# Fitting a helical minibinder to a TfoX domain

How does a small helical protein cover a greasy patch while accommodating the charges around it? That is the problem posed by the TfoX N-terminal domain-containing protein from Robiginitalea, whose site mixes methionines and phenylalanines with lysines and arginines.

Target sequence: MPYSKELEDRLNRMLESRHPEASKHLTVKYMFGGLAYLYKGKMSVGVVGHSLMARVPANAMEQALLRRGARPMDFTGRVMKEFVFVDPEGFRDDSEMEQWIEWGLEHARQKSAPPKRIAGK

Starting binder, 73 residues: PGDFAEYLRDMLLLALRRFAAGGDYRRIAKKLLRLYRQFVRENAEEIRAAETDQELKDKVYAKFERFIRRKMQ

Folding the sequences together gives this model.
Amino acid sequence: MPYSKELEDRLNRMLESRHPEASKHLTVKYMFGGLAYLYKGKMSVGVVGHSLMARVPANAMEQALLRRGARPMDFTGRVMKEFVFVDPEGFRDDSEMEQWIEWGLEHARQKSAPPKRIAGK
Amino acid sequence: PGDFAEYLRDMLLLALRRFAAGGDYRRIAKKLLRLYRQFVRENAEEIRAAETDQELKDKVYAKFERFIRRKMQ
Repeated sequence: MPYSKELEDRLNRMLESRHPEASKHLTVKYMFGGLAYLYKGKMSVGVVGHSLMARVPANAMEQALLRRGARPMDFTGRVMKEFVFVDPEGFRDDSEMEQWIEWGLEHARQKSAPPKRIAGK
Repeated sequence: PGDFAEYLRDMLLLALRRFAAGGDYRRIAKKLLRLYRQFVRENAEEIRAAETDQELKDKVYAKFERFIRRKMQ
């Protein structure tokens, strides 16, 4: 397996224990040797090798990239926005991993919500 | 592009680490994005139909992975 089974098991335990309602809407997909956790069909977090990938809301990206082990996912600058690649030193503590999960789920919820009505009608 | 096409684009992020192990991330990322655009163009009708049909999503998803793997050999 190209992804860490230990990281998958840890992630699943945290999702089940800390996010039981969100877990009811999560689907896990295996693709390209990694795992993608889809909240209502939208990417939230993933596992590639021993690292996490996390969606991050746009307004939290600057803060997220300052965290230990965090790296931008450098595509052409468009596809990689609101994604962070996190090396193992960035989630040694459960509280650190929880922050990445929370950002991933928050982003997925925003993408799953209907567009807000524009005021002024 | 619809939500399903954006989902397929996000899945390229899993591919980037897989295929860019040699450290040429920018070149591999550009190739992956080109292949994504090609796939979306060539499969536009099926992708659009998949927006509301989970079985079609699963089929297009598998087709997309095979397409990318073949092109990245």

Binder helix 1 supplies most of the starting interface, helix 2 lies beside target F75, and helix 3 meets target K29, M31 and F32. All structures and outcomes here are computed, and none has been confirmed by experiment. Each variant is made from the best design so far and compared with it, and a mutation is carried forward only where stated.

## Helices 1 and 2 near target F75 and R55

Checked in silico, L12W looks like a downgrade. Binder L12 rests against target F75, and with tryptophan there the binder has no reliably predicted placement. The large indole ring may not fit where leucine does.

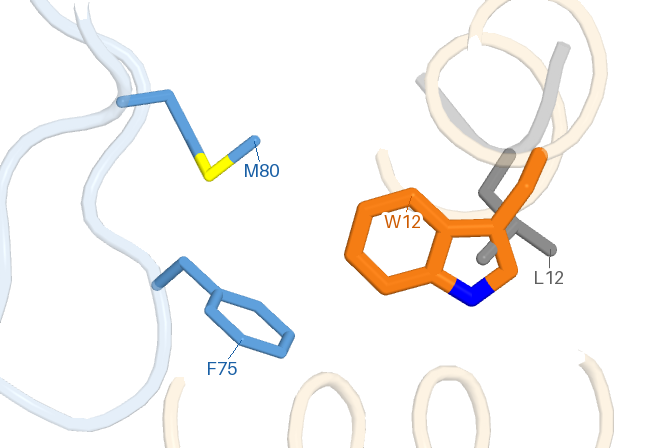
Binder mutation L12W near target F75 and M80, with the old side chain gray, the new one orange and target residues blue. In every panel, a dashed line is a polar contact in that particular model; only those that persist from model to model count as bonds in the text.

D10T is predicted to be neutral for binding. Binder D10 forms a salt bridge with target R55 and touches F83, whereas threonine meets target M43. Neighboring contacts also rearrange, perhaps offsetting the lost charge pair.

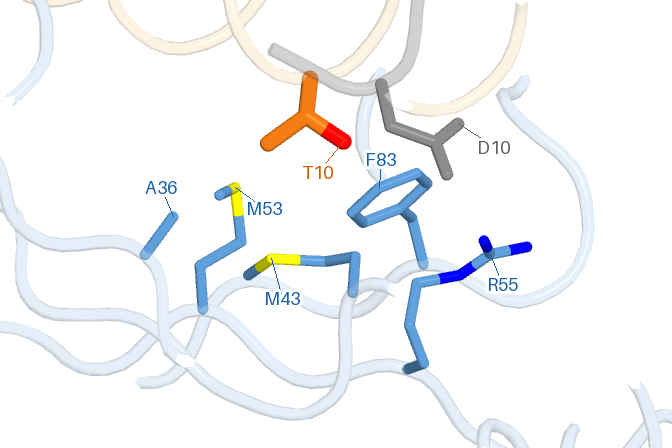
D10T with target A36, M43, M53, R55 and F83.

The variant carrying D10L roughly matches the best design so far in modelled binding. Leucine gives up the salt bridge to lie against target M31, M43, M53 and F83, and the binder shifts. The added hydrophobic contact seems only to balance what is lost.

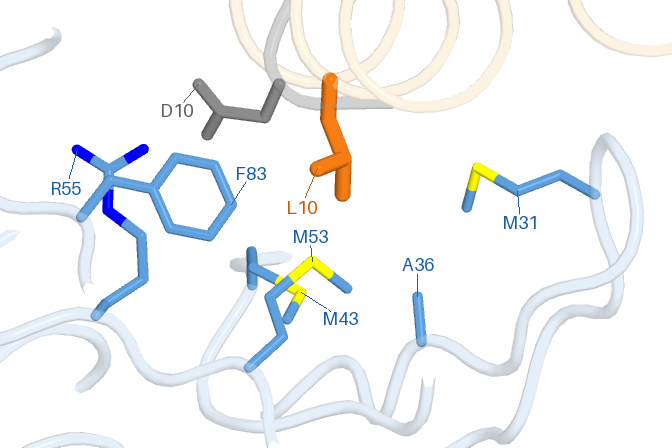
D10L with target M31, M43, M53, R55 and F83.

In the computed comparison, A29I is a step down. Binder A29, on helix 2, sits against target F75, and isoleucine leaves the binding arrangement uncertain. A bulky, branched side chain probably crowds this spot.

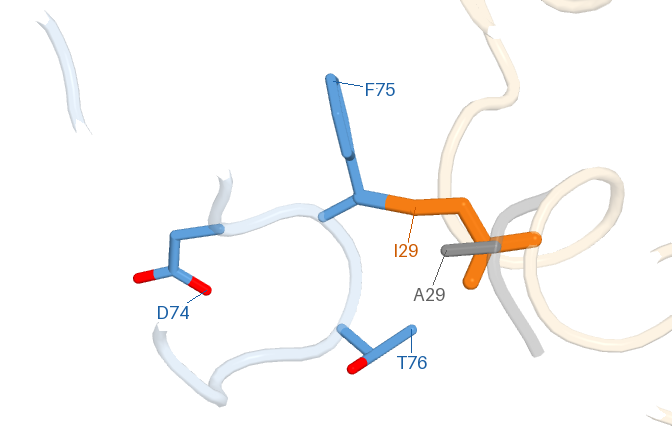
A29I with target D74, F75 and T76.

D10E is predicted to favor binding and is carried forward. The glutamate only grazes target M43 and R55, in place of aspartate's salt bridge and F83 contact. Elsewhere, binder L14 gains target G34, while binder R69 loosens from target F32. These contacts do not readily explain the gain.

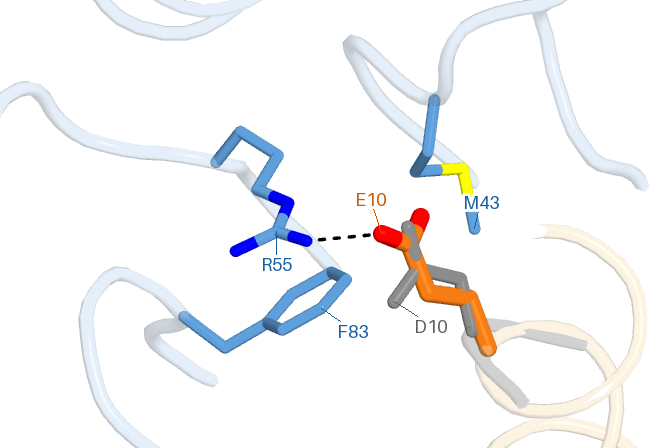
D10E with target M43, R55 and F83.

With A29G, the binder is expected to hold the target about as well as the best design so far. Alanine's contact with target F75 fades to a light brush with F75 and T76. Taken with A29I, this suggests that staying small matters more here than making contact.

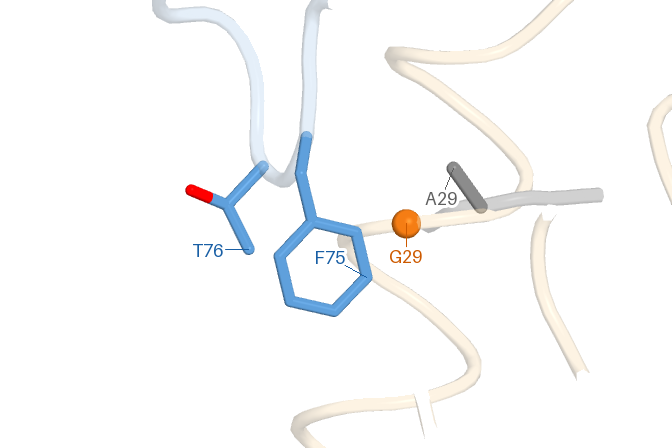
A29G with target F75 and T76.

## Around target F32 and F75

R69P looks like a large downgrade in silico. Binder R69 skims target F32 and G33, while proline makes no lasting contact. Around target F32, binder F19 drops away and binder F64 moves in. Proline lacks a backbone amide hydrogen and may distort the end of helix 3.

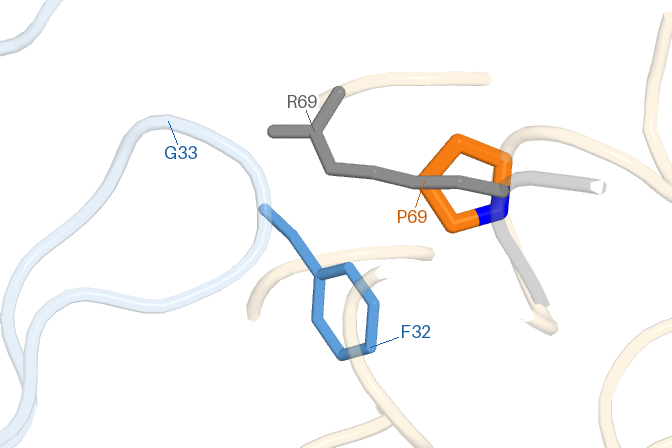
R69P with target F32 and G33.

R9I is strongly unfavorable for predicted binding. Binder R9 has no persistent target partner in this design, and isoleucine gains one in F75, so contacts alone do not explain the loss. The position may prefer a flexible, charged side chain that is comfortable in water.

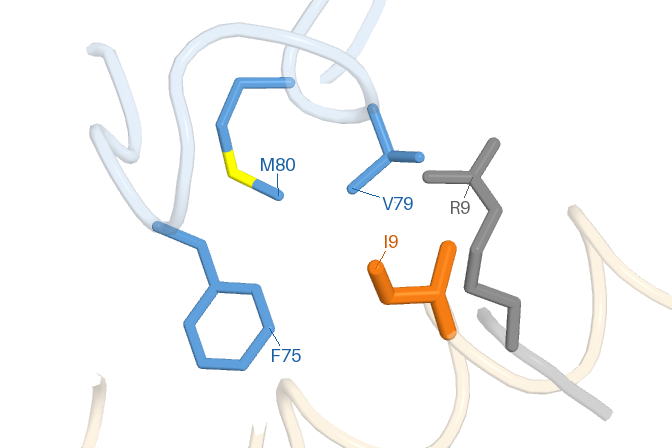
R9I with target F75, V79 and M80.

The binder carrying A15L falls far short of the best design so far in computed binding. Binder A15 nestles against target F32, and leucine yields no dependable model of the complex. Alanine's small methyl group probably lets the ring approach helix 1 closely.

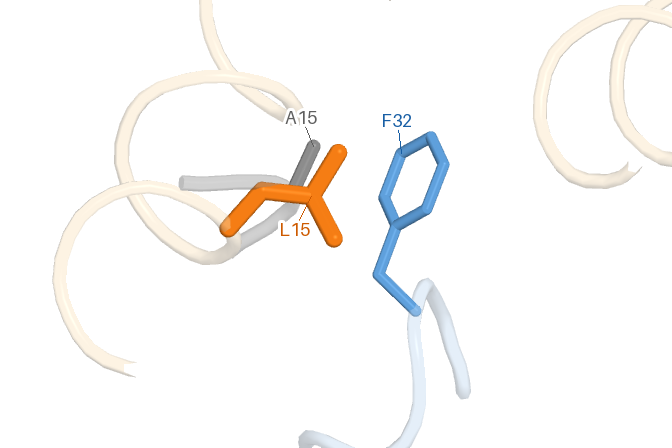
A15L with target F32.

## Helix 1 over target F83

Modelled in the complex, L13P looks like an upgrade, and it is kept. Binder L13 touches target F75, M80 and F83, while proline meets M53, M73 and F83. Binder L12 also switches from target F75 to M80. Proline usually strains a helix, but here its compact ring may seat the helix better against the target's strands.

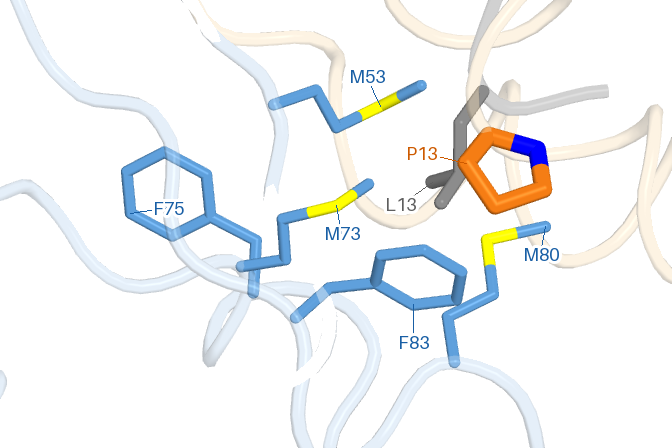
L13P with target M53, M73, F75, M80 and F83.

E10D is favorable for predicted binding and is carried forward, restoring the starting residue. In this design both acids touch target M43 and pair with R55, but aspartate also reaches F83. The earlier preference has reversed, plausibly because binder P13 changes how the helix sits. A ranking of side chains need not survive a nearby mutation.

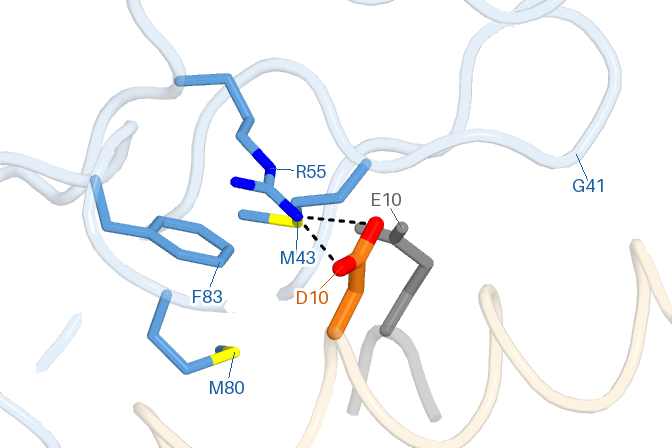
E10D with target G41, M43, R55, M80 and F83.

## Helix 3 beside target M31

The F64Y variant trails the best design so far by a wide margin in modelled binding. Binder F64 makes only glancing contact with target M31, whereas tyrosine engages M31 and F32. The added contact does not account for the drop, though placing a hydroxyl among nonpolar groups might.

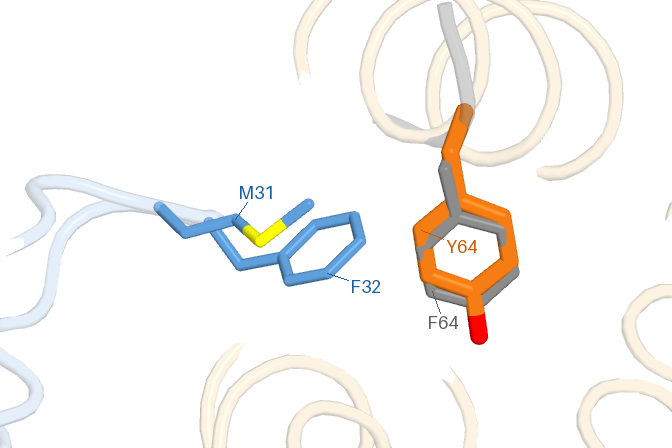
F64Y with target M31 and F32.

## Along the binding face of helix 1

The in silico check marks L16W as a downgrade. Binder L16 leans on target F75, and tryptophan spreads across M73, D74, F75 and F85. Accommodating the rigid ring may cost more than the broader contact returns.

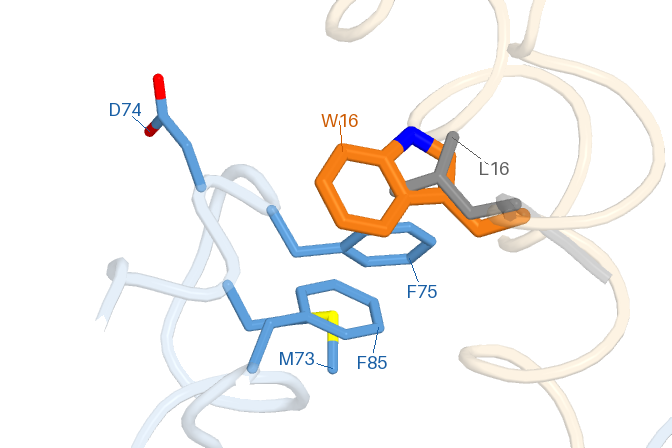
L16W with target M73, D74, F75 and F85.

L16M is expected to leave binding about unchanged. Methionine keeps leucine's contact with target F75 and adds M73. A flexible chain close to leucine in size seems to be tolerated without offering an advantage.

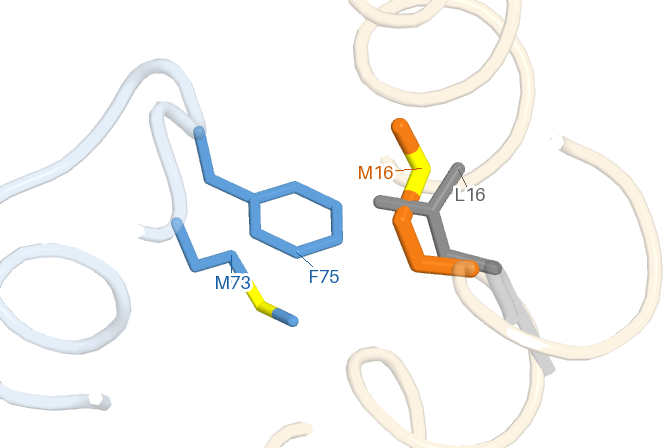
L16M with target M73 and F75.

Carrying L14V, the binder greatly underperforms the best design so far in predicted binding. Both side chains touch target F32 and M53, so the partners give no explanation. The shorter valine may fill the space less completely, and its branching next to the backbone suits helices less well.

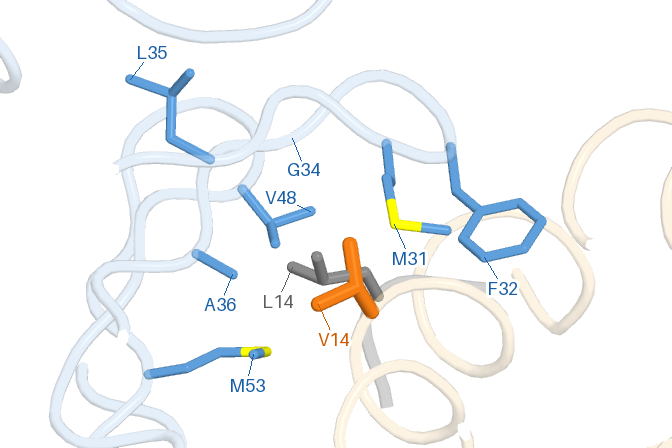
L14V with target M31, F32, G34, L35, A36, V48 and M53.

By computation, M11Y is a major step down. Binder M11 tucks against target M31 and A36, and the tyrosine variant finds no trustworthy placement. A space that accepts a pliable methionine may exclude a stiff ring with a polar tip.

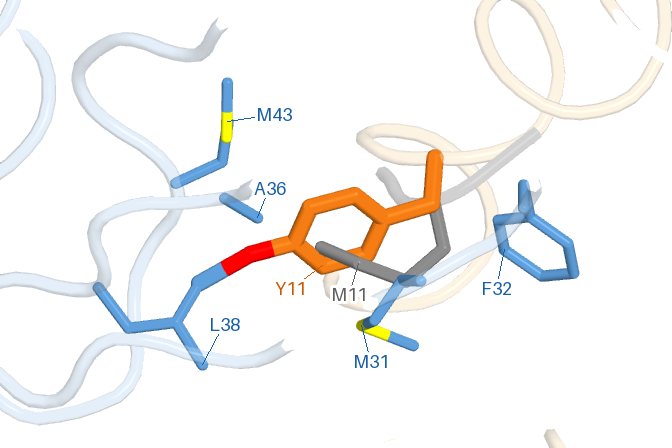
M11Y with target M31, F32, A36, L38 and M43.

R17H is predicted to help binding and is kept. Both side chains lie against target V48 and F85, but arginine also brings a positive charge close to target R71. Histidine, mostly uncharged at neutral pH, probably eases that repulsion. Binder L12 and L14 also pick up target M80 and L35, respectively.

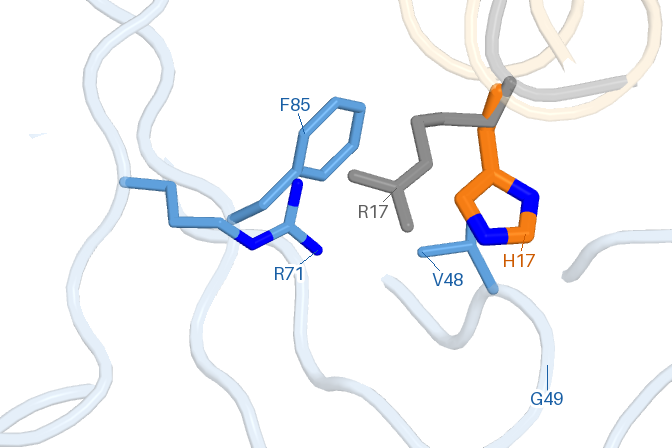
R17H with target V48, G49, R71 and F85.

The variant with R9K is about level with the best design so far in computed binding. Lysine keeps the contact with target V79 and avoids arginine's close approach to target R55, but binder E6 loses its salt bridge to target K111. The effects may cancel, and R9 stays.

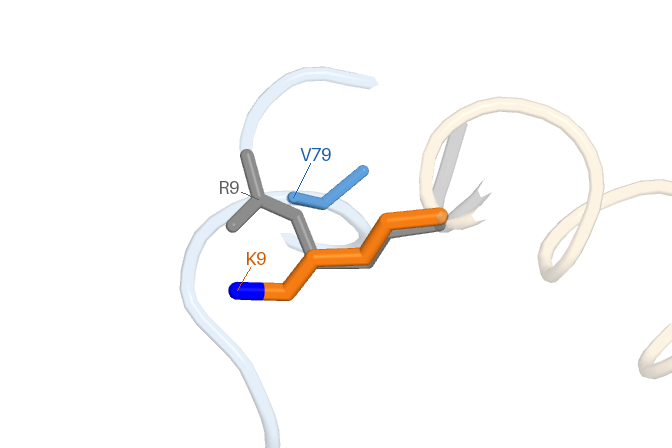
R9K with target V79.

## The whole interface

The best design overall carries L13P and R17H, with position 10 back at aspartate. Its predicted binding is far better than that of the start, and its interface is modelled with confidence.

Final sequence: PGDFAEYLRDMLPLALHRFAAGGDYRRIAKKLLRLYRQFVRENAEEIRAAETDQELKDKVYAKFERFIRRKMQ

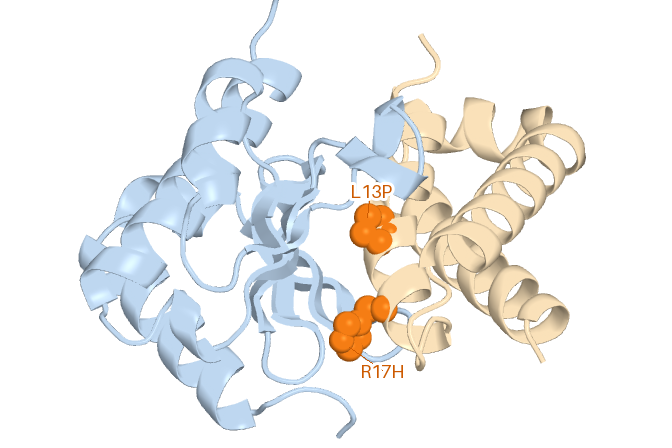
The final complex, with the target pale blue, the binder pale orange and the side chains changed by L13P and R17H as orange spheres.

## What this target wants from a binder

The predictions favor a closely fitted nonpolar face on helix 1: flexible M11 against target M31 and A36, L14 between target F32 and M53, small A15 beside F32, and compact P13 over target M53 and F83. On helix 3, binder Y61, E65 and I68 cover target M31 and F32, with E65 hydrogen bonding to the F32 backbone, although these positions are not varied here.

Around that face, the models pair binder D10 with target R55, binder E6 with target K111, and binder D58 with target K29. An acid ranks best at position 10, with the preferred length depending on its surroundings. Histidine is favored over arginine at binder position 17, near target R71, while position 9 accepts arginine or lysine.

The predictions argue against extra bulk at binder positions 15 and 29, large aromatic rings at 11, 12 and 16, valine at 14, isoleucine at 9, tyrosine at 64 and proline at 69. On this surface, a side chain's fit appears to count for more than how much of the target it touches.